Q: What is the target, and where does the binder sit?

A: It is a bacterial protein with a cupin 2 conserved barrel domain. The site is mostly strands and loops, rich in lysine, with aromatic and acidic residues among them.

Q: Here is the target sequence: MKPTLVKKGETWIKRKKDKVVWEYNKGQFDKVDIAKTKVIGRYPEAGWAANKVSTMLYFLLSGSAILTLEAGEKFRMKSDDVFILPPNTWYSIDGKFEALMVCSPVWTSDQSIKKD

And here is the starting binder, an 85-residue minibinder: MPFDIERLEREVRRIAREFRREGGRLEHFVYTYLQRRGPDNMEEIGRRLLAHARRLRARAGEFSELERRVIRVLLDAAKDILSDR

A model of the two together, with the target as the first chain:
């Protein structure tokens, strides 16, 4: 991998109802990635989510969110707060916020798992 | 522009032709191409893309090896559009 600039206009943009994700990794990163997201609501919409392989960080850029672990523990997040999710950590996050999502190793959709 | 199967077939052939001339990384080329089509609702576009790309894959004999690789990247892109983090 060479030193690389990825401009926001070059991102892969996933626009969904009430959520936008700007993916900076379109296959050029292998050890770490980053995405930006804007969200209104709960992820996942129901139940819990986890990543099987990657450690994920949420860095809140603006707004507020409540991150909830499956066991019931809740964390209120505001701007400049970071939450770190090791692999196989079941969580939800709910709020109106912008954040950076950083994963190491890079995030892949097939590692993302859900349950009720 | 409608994202029907006939359109996707034309795009597969065009993407392969342009990639042959320019080279580089096929995934990047395809993702950039798709983003320029500017979907307003990525979930609906992802579902259409998944269905159409599966249908083109079932017709693999009608496509060159490079075109078949483009179809596979489109299937991967559709799955990525429908996934979430």
């Amino acid at each position: 991998m060479k030193p690389t600039l990825v401009k926001k206009g070059e991102t892969w943009i996933k626009r969904k109802k009430d959520k936008v994700v700007w993916e900076y990794n379109k296959g050029q990163f292998d050890k770490v990635d980053i995405a930006k997201t804007k969200v209104i609501g709960r992820y996942p919409e129901a139940g819990w989510a986890a990543n099987k392989v990657s450690t994920m960080l949420y860095f809140l850029l603006s707004g507020s969110a409540i991150l909830t672990l499956e066991a019931g523990e809740k964390f209120r997040m505001k701007s400049d707060d970071v939450f770190i999710l090791p692999p196989n950590t079941w969580y939800s996050i709910d709020g109106k916020f912008e954040a950076l999502m950083v994963c190491s190793p890079v995030w892949t959709s097939d590692q993302s798992i859900k349950k009720d | 522009m409608p994202f029907d199967i006939e359109r996707l077939e034309r795009e597969v052939r065009r993407i392969a032709r342009e990639f042959r001339r320019e080279g580089g990384r096929l995934e990047h080329f395809v993702y950039t191409y798709l983003q320029r089509r500017g979907p307003d609702n990525m979930e609906e576009i992802g579902r259409r893309l998944l269905a159409h790309a599966r249908r083109l894959r079932a017709r693999a004999g009608e496509f060159s090896e490079l075109e078949r690789r483009v179809i596979r990247v489109l299937l991967d892109a559709a799955k990525d559009i429908l996934s979430d983090r």

How do they meet?

A: All structures and binding outcomes here are computed estimates, and none has been measured. Binder L34, M42 and I81 rest against target W12, while binder D80 and D84 form salt bridges with target K14 and K19. The binder's last residue, R85, pairs with target E23 and D33 and lies against target M56, M101 and W107. From here on, residues are the binder's unless I call them the target's.

Q: In the model, does R25N/D84M tighten or loosen the complex?

A: Neither; the modelled complex is about as tight. N25 loses the hydrogen bond to the backbone of target G27. M84 gives up the salt bridge to target K19 but lies against target K14, K16, K19 and V21. Lysines have long hydrocarbon stems, so this packing may offset the lost polar bonds. The parent sequence stays.

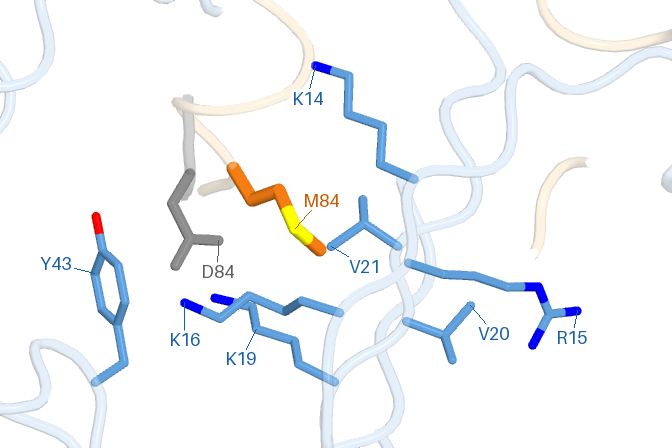
D84M near target K14, K16, K19 and V21, with the old side chain gray, the new one orange and target residues blue. Each close-up shows one of several predicted models, with close polar atoms joined by dashes; the text goes by what most predictions agree on, which may be fewer bonds.

Q: If I leave S83R off the panel, do I miss a better binder?

A: No, it is predicted to bind about the same. Like serine, this loop arginine touches target S109, and it adds hydrogen bonds to that residue's backbone and to target K14. These bring no clear gain, so serine remains.

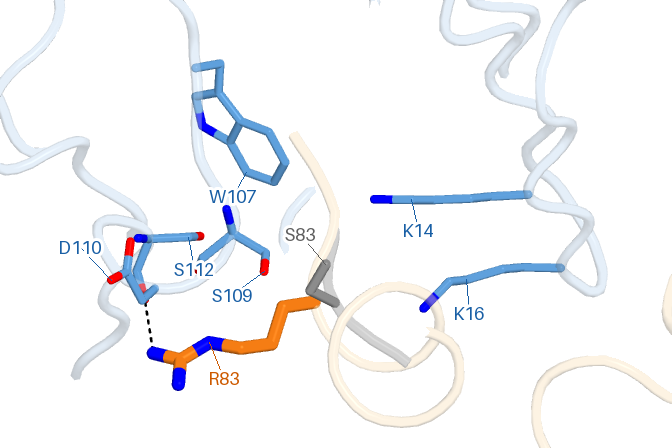
S83R beside target K14, W107 and S109.

Q: Explain what D80E/I81W does to binding.

A: It leaves predicted binding essentially unchanged. In helix 4, E80 keeps the salt bridge to target K14 and trades a hydrogen bond to target W12 for one to target S109. W81 leans on target K14 instead of W12. The contacts seem merely rearranged, and neither mutation is kept.

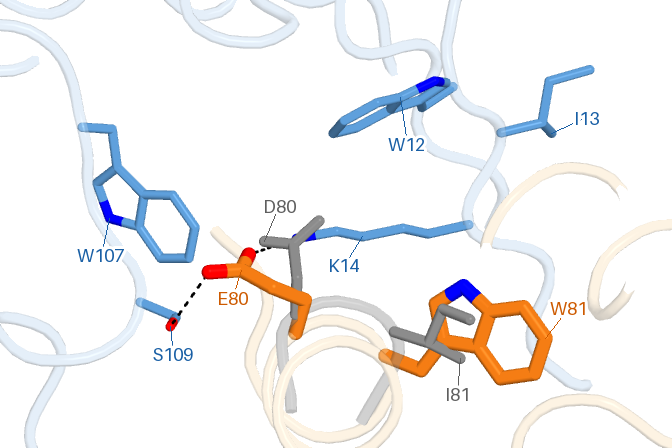
D80E/I81W with target W12, K14 and S109.

Q: Does N41Q favour or disfavour binding?

A: It does neither in the prediction. Neither amide side chain holds a steady contact from this loop, and losing some packing elsewhere has little apparent cost. N41 stays.

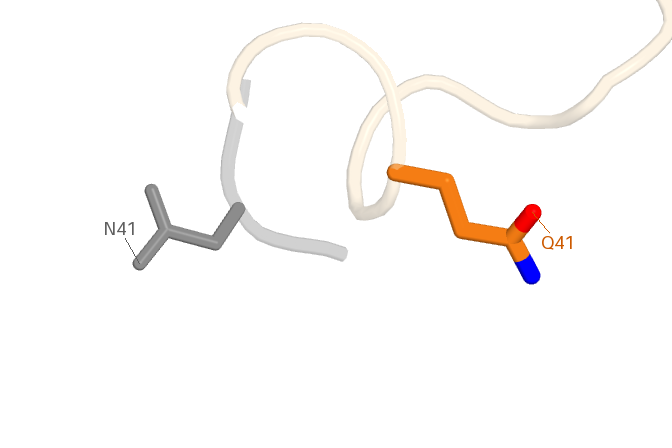
N41Q, with the old binder laid onto the new pose and no target residue close enough to draw.

Q: Evaluate E27Q/H28F against the parent sequence.

A: It is predicted to outperform the parent. In helix 2, H28 only grazes target K26, whereas F28 settles against target W12 and K26. A phenyl ring suits both an indole and a lysine stem, which may explain the gain. However, Q27 also removes a charge and now brushes target W12, so the credit cannot be divided. This design becomes the parent sequence.

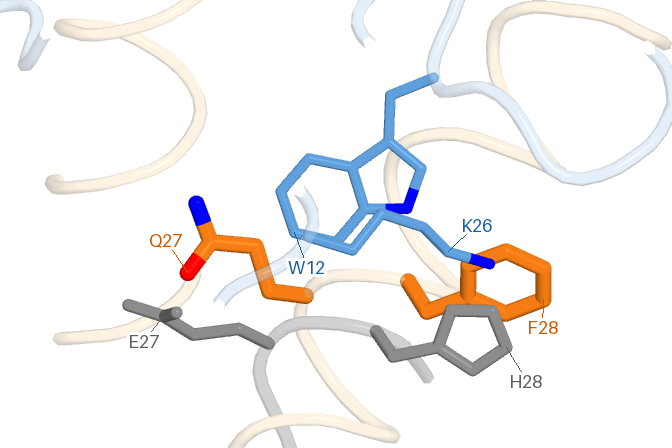
E27Q/H28F near target W12 and K26, with the old binder laid onto the new pose.

Q: Does M42R/S83T tighten or loosen the modelled complex?

A: It loosens it, and the model cannot place the binder reliably. In this parent, M42 touches target K14 and bonds backbone to backbone with target R15, while S83 bonds to target K14 and S109. Arginine beside those positive residues may be repelled, but threonine could also be responsible. Both are discarded.

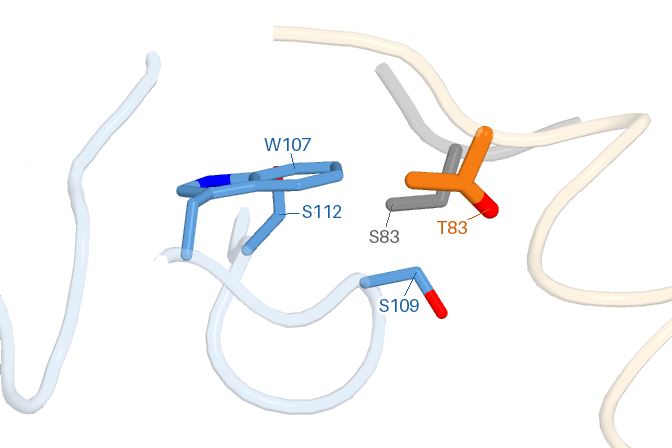
S83T near target W107, S109 and S112.

Q: Would skipping R7N/R69E mean missing a better binder?

A: Yes, it is predicted to bind better. Neither position, in an early loop and in helix 4, contacts the target steadily before or after. Elsewhere, R25 gains a salt bridge to target D30, S83 a backbone hydrogen bond to target K16, and D84 packing against target Y43. A less positive binder may suit this lysine-rich site, though that is an inference. Both mutations join the parent sequence.

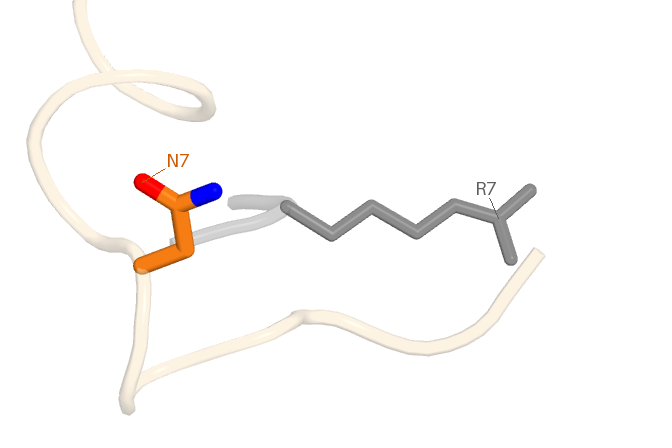
R7N, with the old binder laid onto the new pose and no target residue near enough to show.

Q: What does Q27M/F28Y do to binding?

A: It impairs predicted binding. In the current parent, Q27 lies against target K26 and G27, and F28 against target K26 and Q28. The new side chains both move to target W12, with Y28 also reaching target G9 and E10. Y31 loses target K26 and L34 loses target W12, suggesting that helix 2 sits less well. The parent is retained.

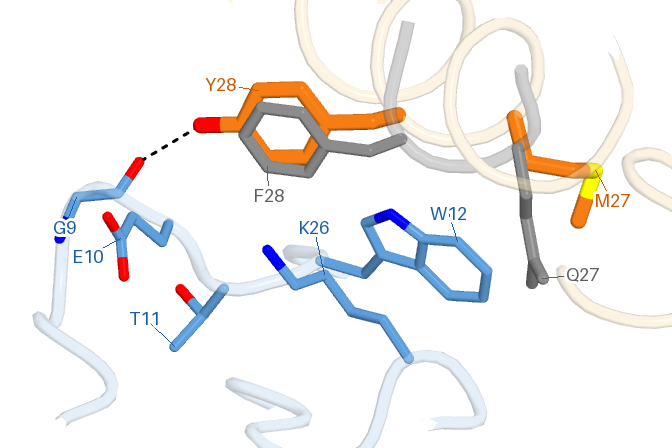
Q27M/F28Y among target G9, E10, W12 and K26, with the old binder laid onto the new pose.

Q: Comment on whether Y31Q/K79S favours binding.

A: It strongly disfavours binding in the model. Y31, in helix 2, spans target W12 and K26, but Q31 touches only the tryptophan. Position 79 is marginal to the interface with either residue. Losing the broad aromatic ring is the likelier cause, although it is not isolated. Neither mutation is adopted.

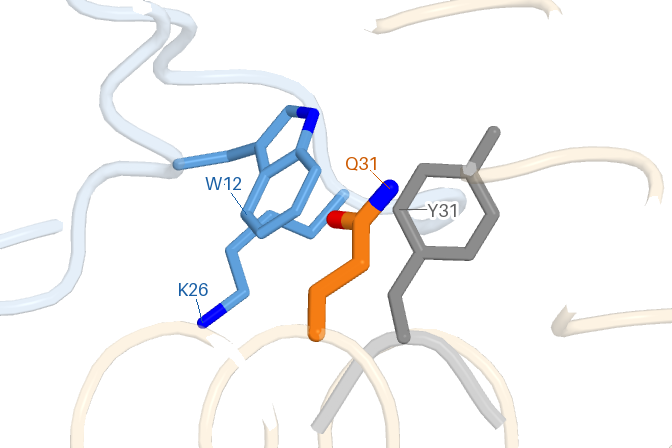
Y31Q beside target W12 and K26.

Q: How does L75I compare with the parent sequence?

A: It probably matches the parent in predicted binding. Neither isomer holds a contact with the target from this spot in helix 4. A new salt bridge from K79 to target D110 brings no evident benefit, and leucine stays.

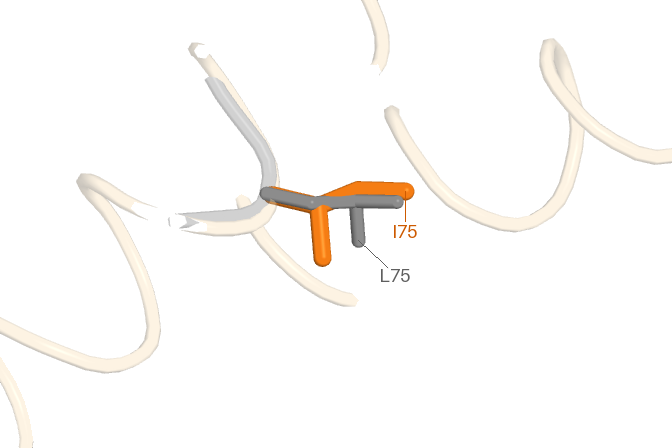
L75I, with no target residue close enough to draw.

Q: Is the modelled complex tighter or looser with F28Q/D84I?

A: It is looser. Glutamine at 28 keeps the backbone bond to target K26 but no longer packs against it. I84 loses the salt bridge to target K19 and makes nonpolar contacts much like those of the earlier methionine. Since that design held level, the missing ring may matter more, but both designs carry another mutation. The parent stands.

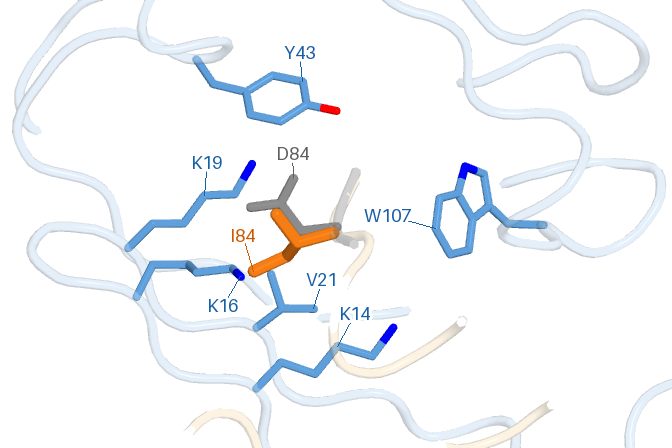
D84I among target K14, K16, K19, V21 and Y43.

Q: Would I lose a better binder by dropping Y31L/S83A?

A: No, predicted binding declines, so it can go. L31 still touches target W12 and K26, though leucine lacks tyrosine's flat face and hydroxyl. A83 rests on target S109 and loses the backbone hydrogen bonds that S83 makes to target K14 and K16. Either change could account for the decline.

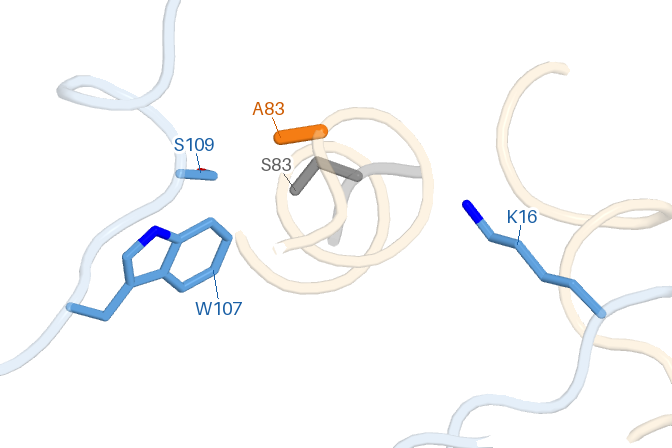
S83A near target K16, W107 and S109.

Q: Explain the effect of D80R/L82F.

A: It severely impairs predicted binding, leaving no trustworthy pose to inspect. D80 pairs with target K14, so arginine would plausibly turn attraction into repulsion. L82 only skims target K16, but a bulkier ring at the end of helix 4 may also contribute. The parent is unchanged.

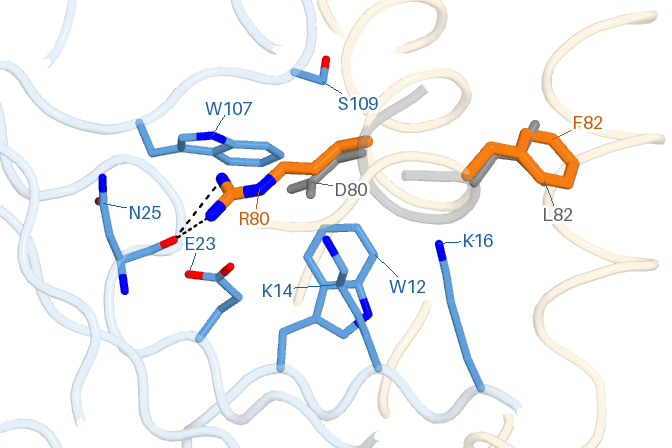
D80R/L82F near target W12, K14 and K16.

Q: Does F28Y alone favour or disfavour binding?

A: Neither, by the prediction. Tyrosine lies against target K26 and Q28 as phenylalanine does, though the backbone bond to target K26 goes. The hydroxyl appears tolerated, which points to Q27M, or the combination, as the trouble in Q27M/F28Y. F28 remains.

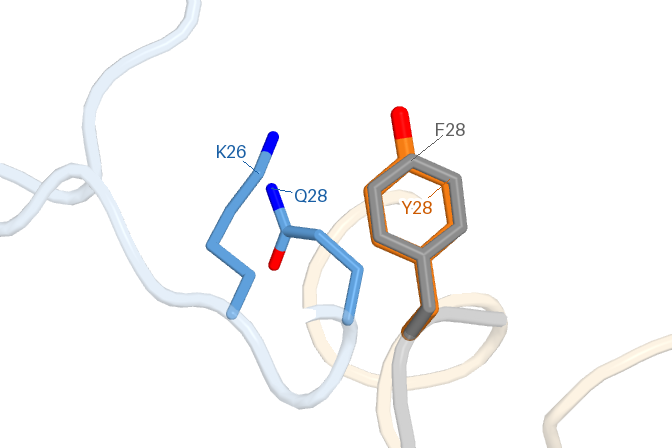
F28Y against target K26 and Q28.

Q: Evaluate F28K/R85Y against the parent sequence.

A: It is predicted to underperform by a wide margin. K28 loses contact with target K26 and brings a like charge to that region. Y85 still lies against target M56, M101 and W107, but a hydrogen bond to target E23 replaces the salt bridges to target E23 and D33. That pocket seems to want positive charge as well as bulk, though both mutations may hurt. Neither is carried forward.

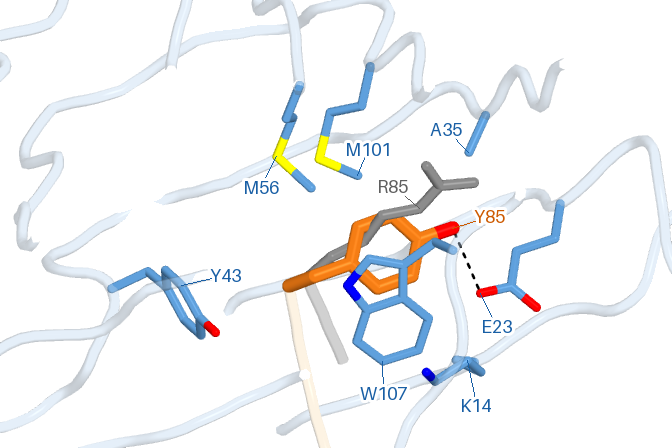
R85Y among target E23, M56, M101 and W107.

Q: Does Q35R tighten or loosen the complex in the model?

A: It loosens it. From helix 2, Q35 hydrogen bonds to target K26 and the backbone of target T11. Arginine turns to target E10 and T11, while Q27 and F28 also lose target K26. Glutamine can accept a hydrogen bond from lysine and arginine cannot, a plausible reason for the decline. Q35 stays.

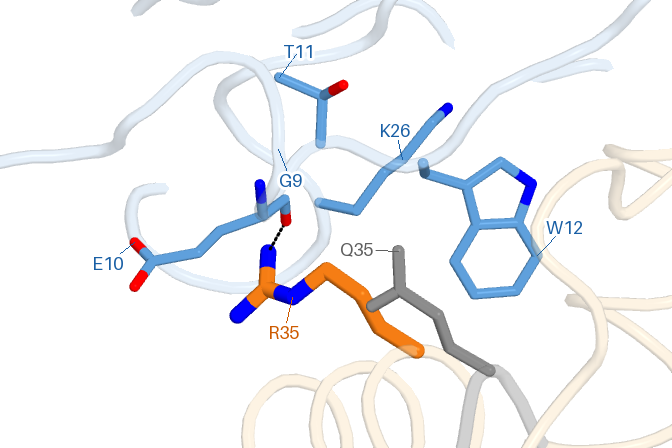
Q35R near target E10, T11 and K26.

Q: If N41V/D80E comes off the panel, is a better binder lost?

A: No, predicted binding falls steeply. V41 loses asparagine's faint contact with target R15. E80 reaches target W12 and S109 but loses the salt bridge to target K14. Glutamate keeps that bridge in the earlier D80E/I81W design, which held level, so it is not always harmful, and valine may share the blame. The parent stays.

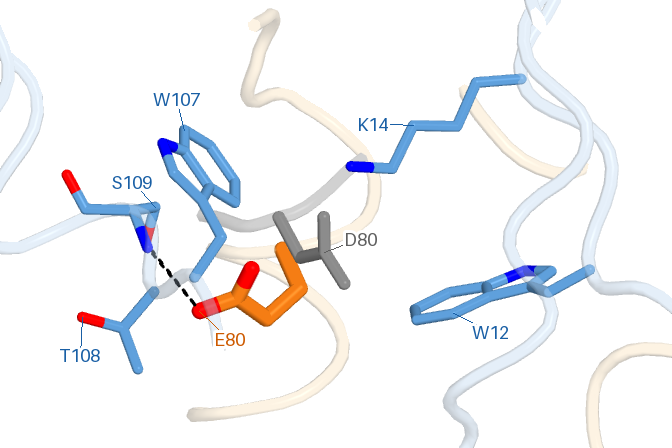
D80E with target W12, K14 and S109.

Q: What does Q35L do to binding?

A: It impairs binding in the prediction. Leucine touches target E10 and K26 but cannot make glutamine's hydrogen bonds. Together with Q35R, this suggests that the position needs a neutral polar group able to bond to target K26. Glutamine is kept.

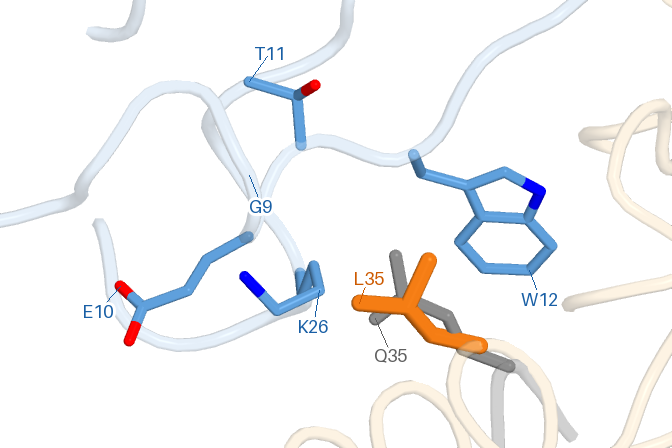
Q35L near target E10, T11 and K26.

Q: Comment on whether M42T favours or disfavours binding.

A: It strongly favours predicted binding. In this parent, M42 lies against target W12, whereas threonine just brushes target R15, so its own contacts do not explain the gain. The smaller residue may let the loop and helix 2 settle differently. T32 gains a hydrogen bond to target K26, and Q35 switches from the backbone of target T11 to that of G9. In the loop, D40 pairs with target R15, and N41 bonds to the backbone of target I13 and R15. M42T is carried forward.

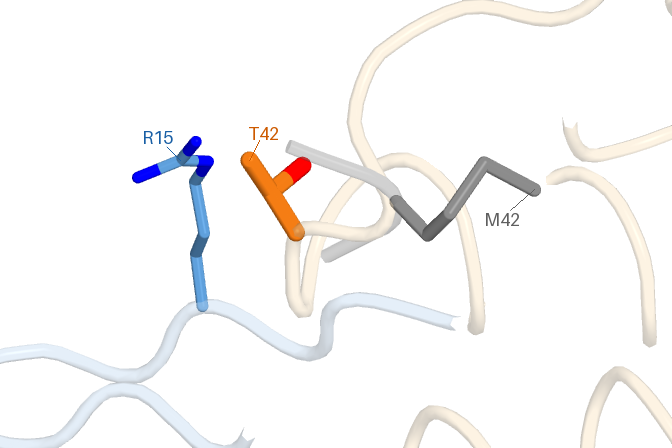
M42T beside target R15, with the old binder laid onto the new pose.

Q: Which design is best overall?

A: The one carrying R7N/E27Q/H28F/M42T/R69E. It is predicted to bind far better than the starting binder, with a confidently modelled interface.

Its sequence is: MPFDIENLEREVRRIAREFRREGGRLQFFVYTYLQRRGPDNTEEIGRRLLAHARRLRARAGEFSELEREVIRVLLDAAKDILSDR

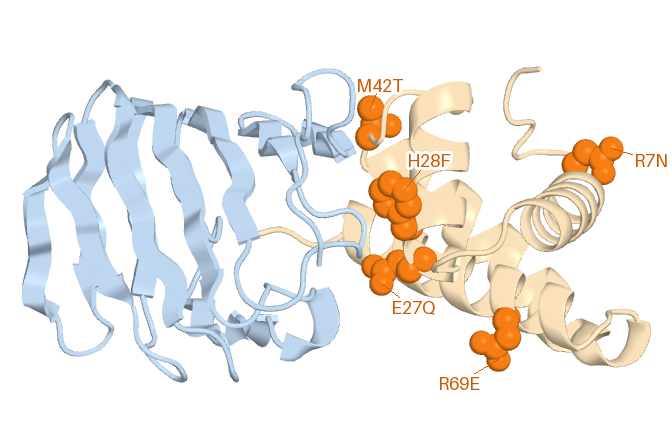
The whole final complex, with the target pale blue, the binder pale orange and side chains that differ from the start as orange spheres.

Q: What does this target want from a binder?

A: The predictions favour aromatic rings at 28 and 31 against target K26, with Y31, L34, A77 and I81 gathered around target W12. They favour neutral hydrogen bonding to target K26 from T32 and Q35, and a small threonine over methionine at 42. Near the C-terminus, the best design has an acid at 80 for target K14, backbone bonds from S83, and R85 in the pocket bordered by target E23 and D33. D84 pairs with target K19, though methionine is tolerated there in one design. Less positive charge away from the interface also appears helpful.

The clearest things to avoid are arginine and leucine at 35. Designs that remove the ring at 28 or 31, put arginine at 42 or 80, or replace R85 also have weaker predicted binding, though each of those warnings rests on paired mutations.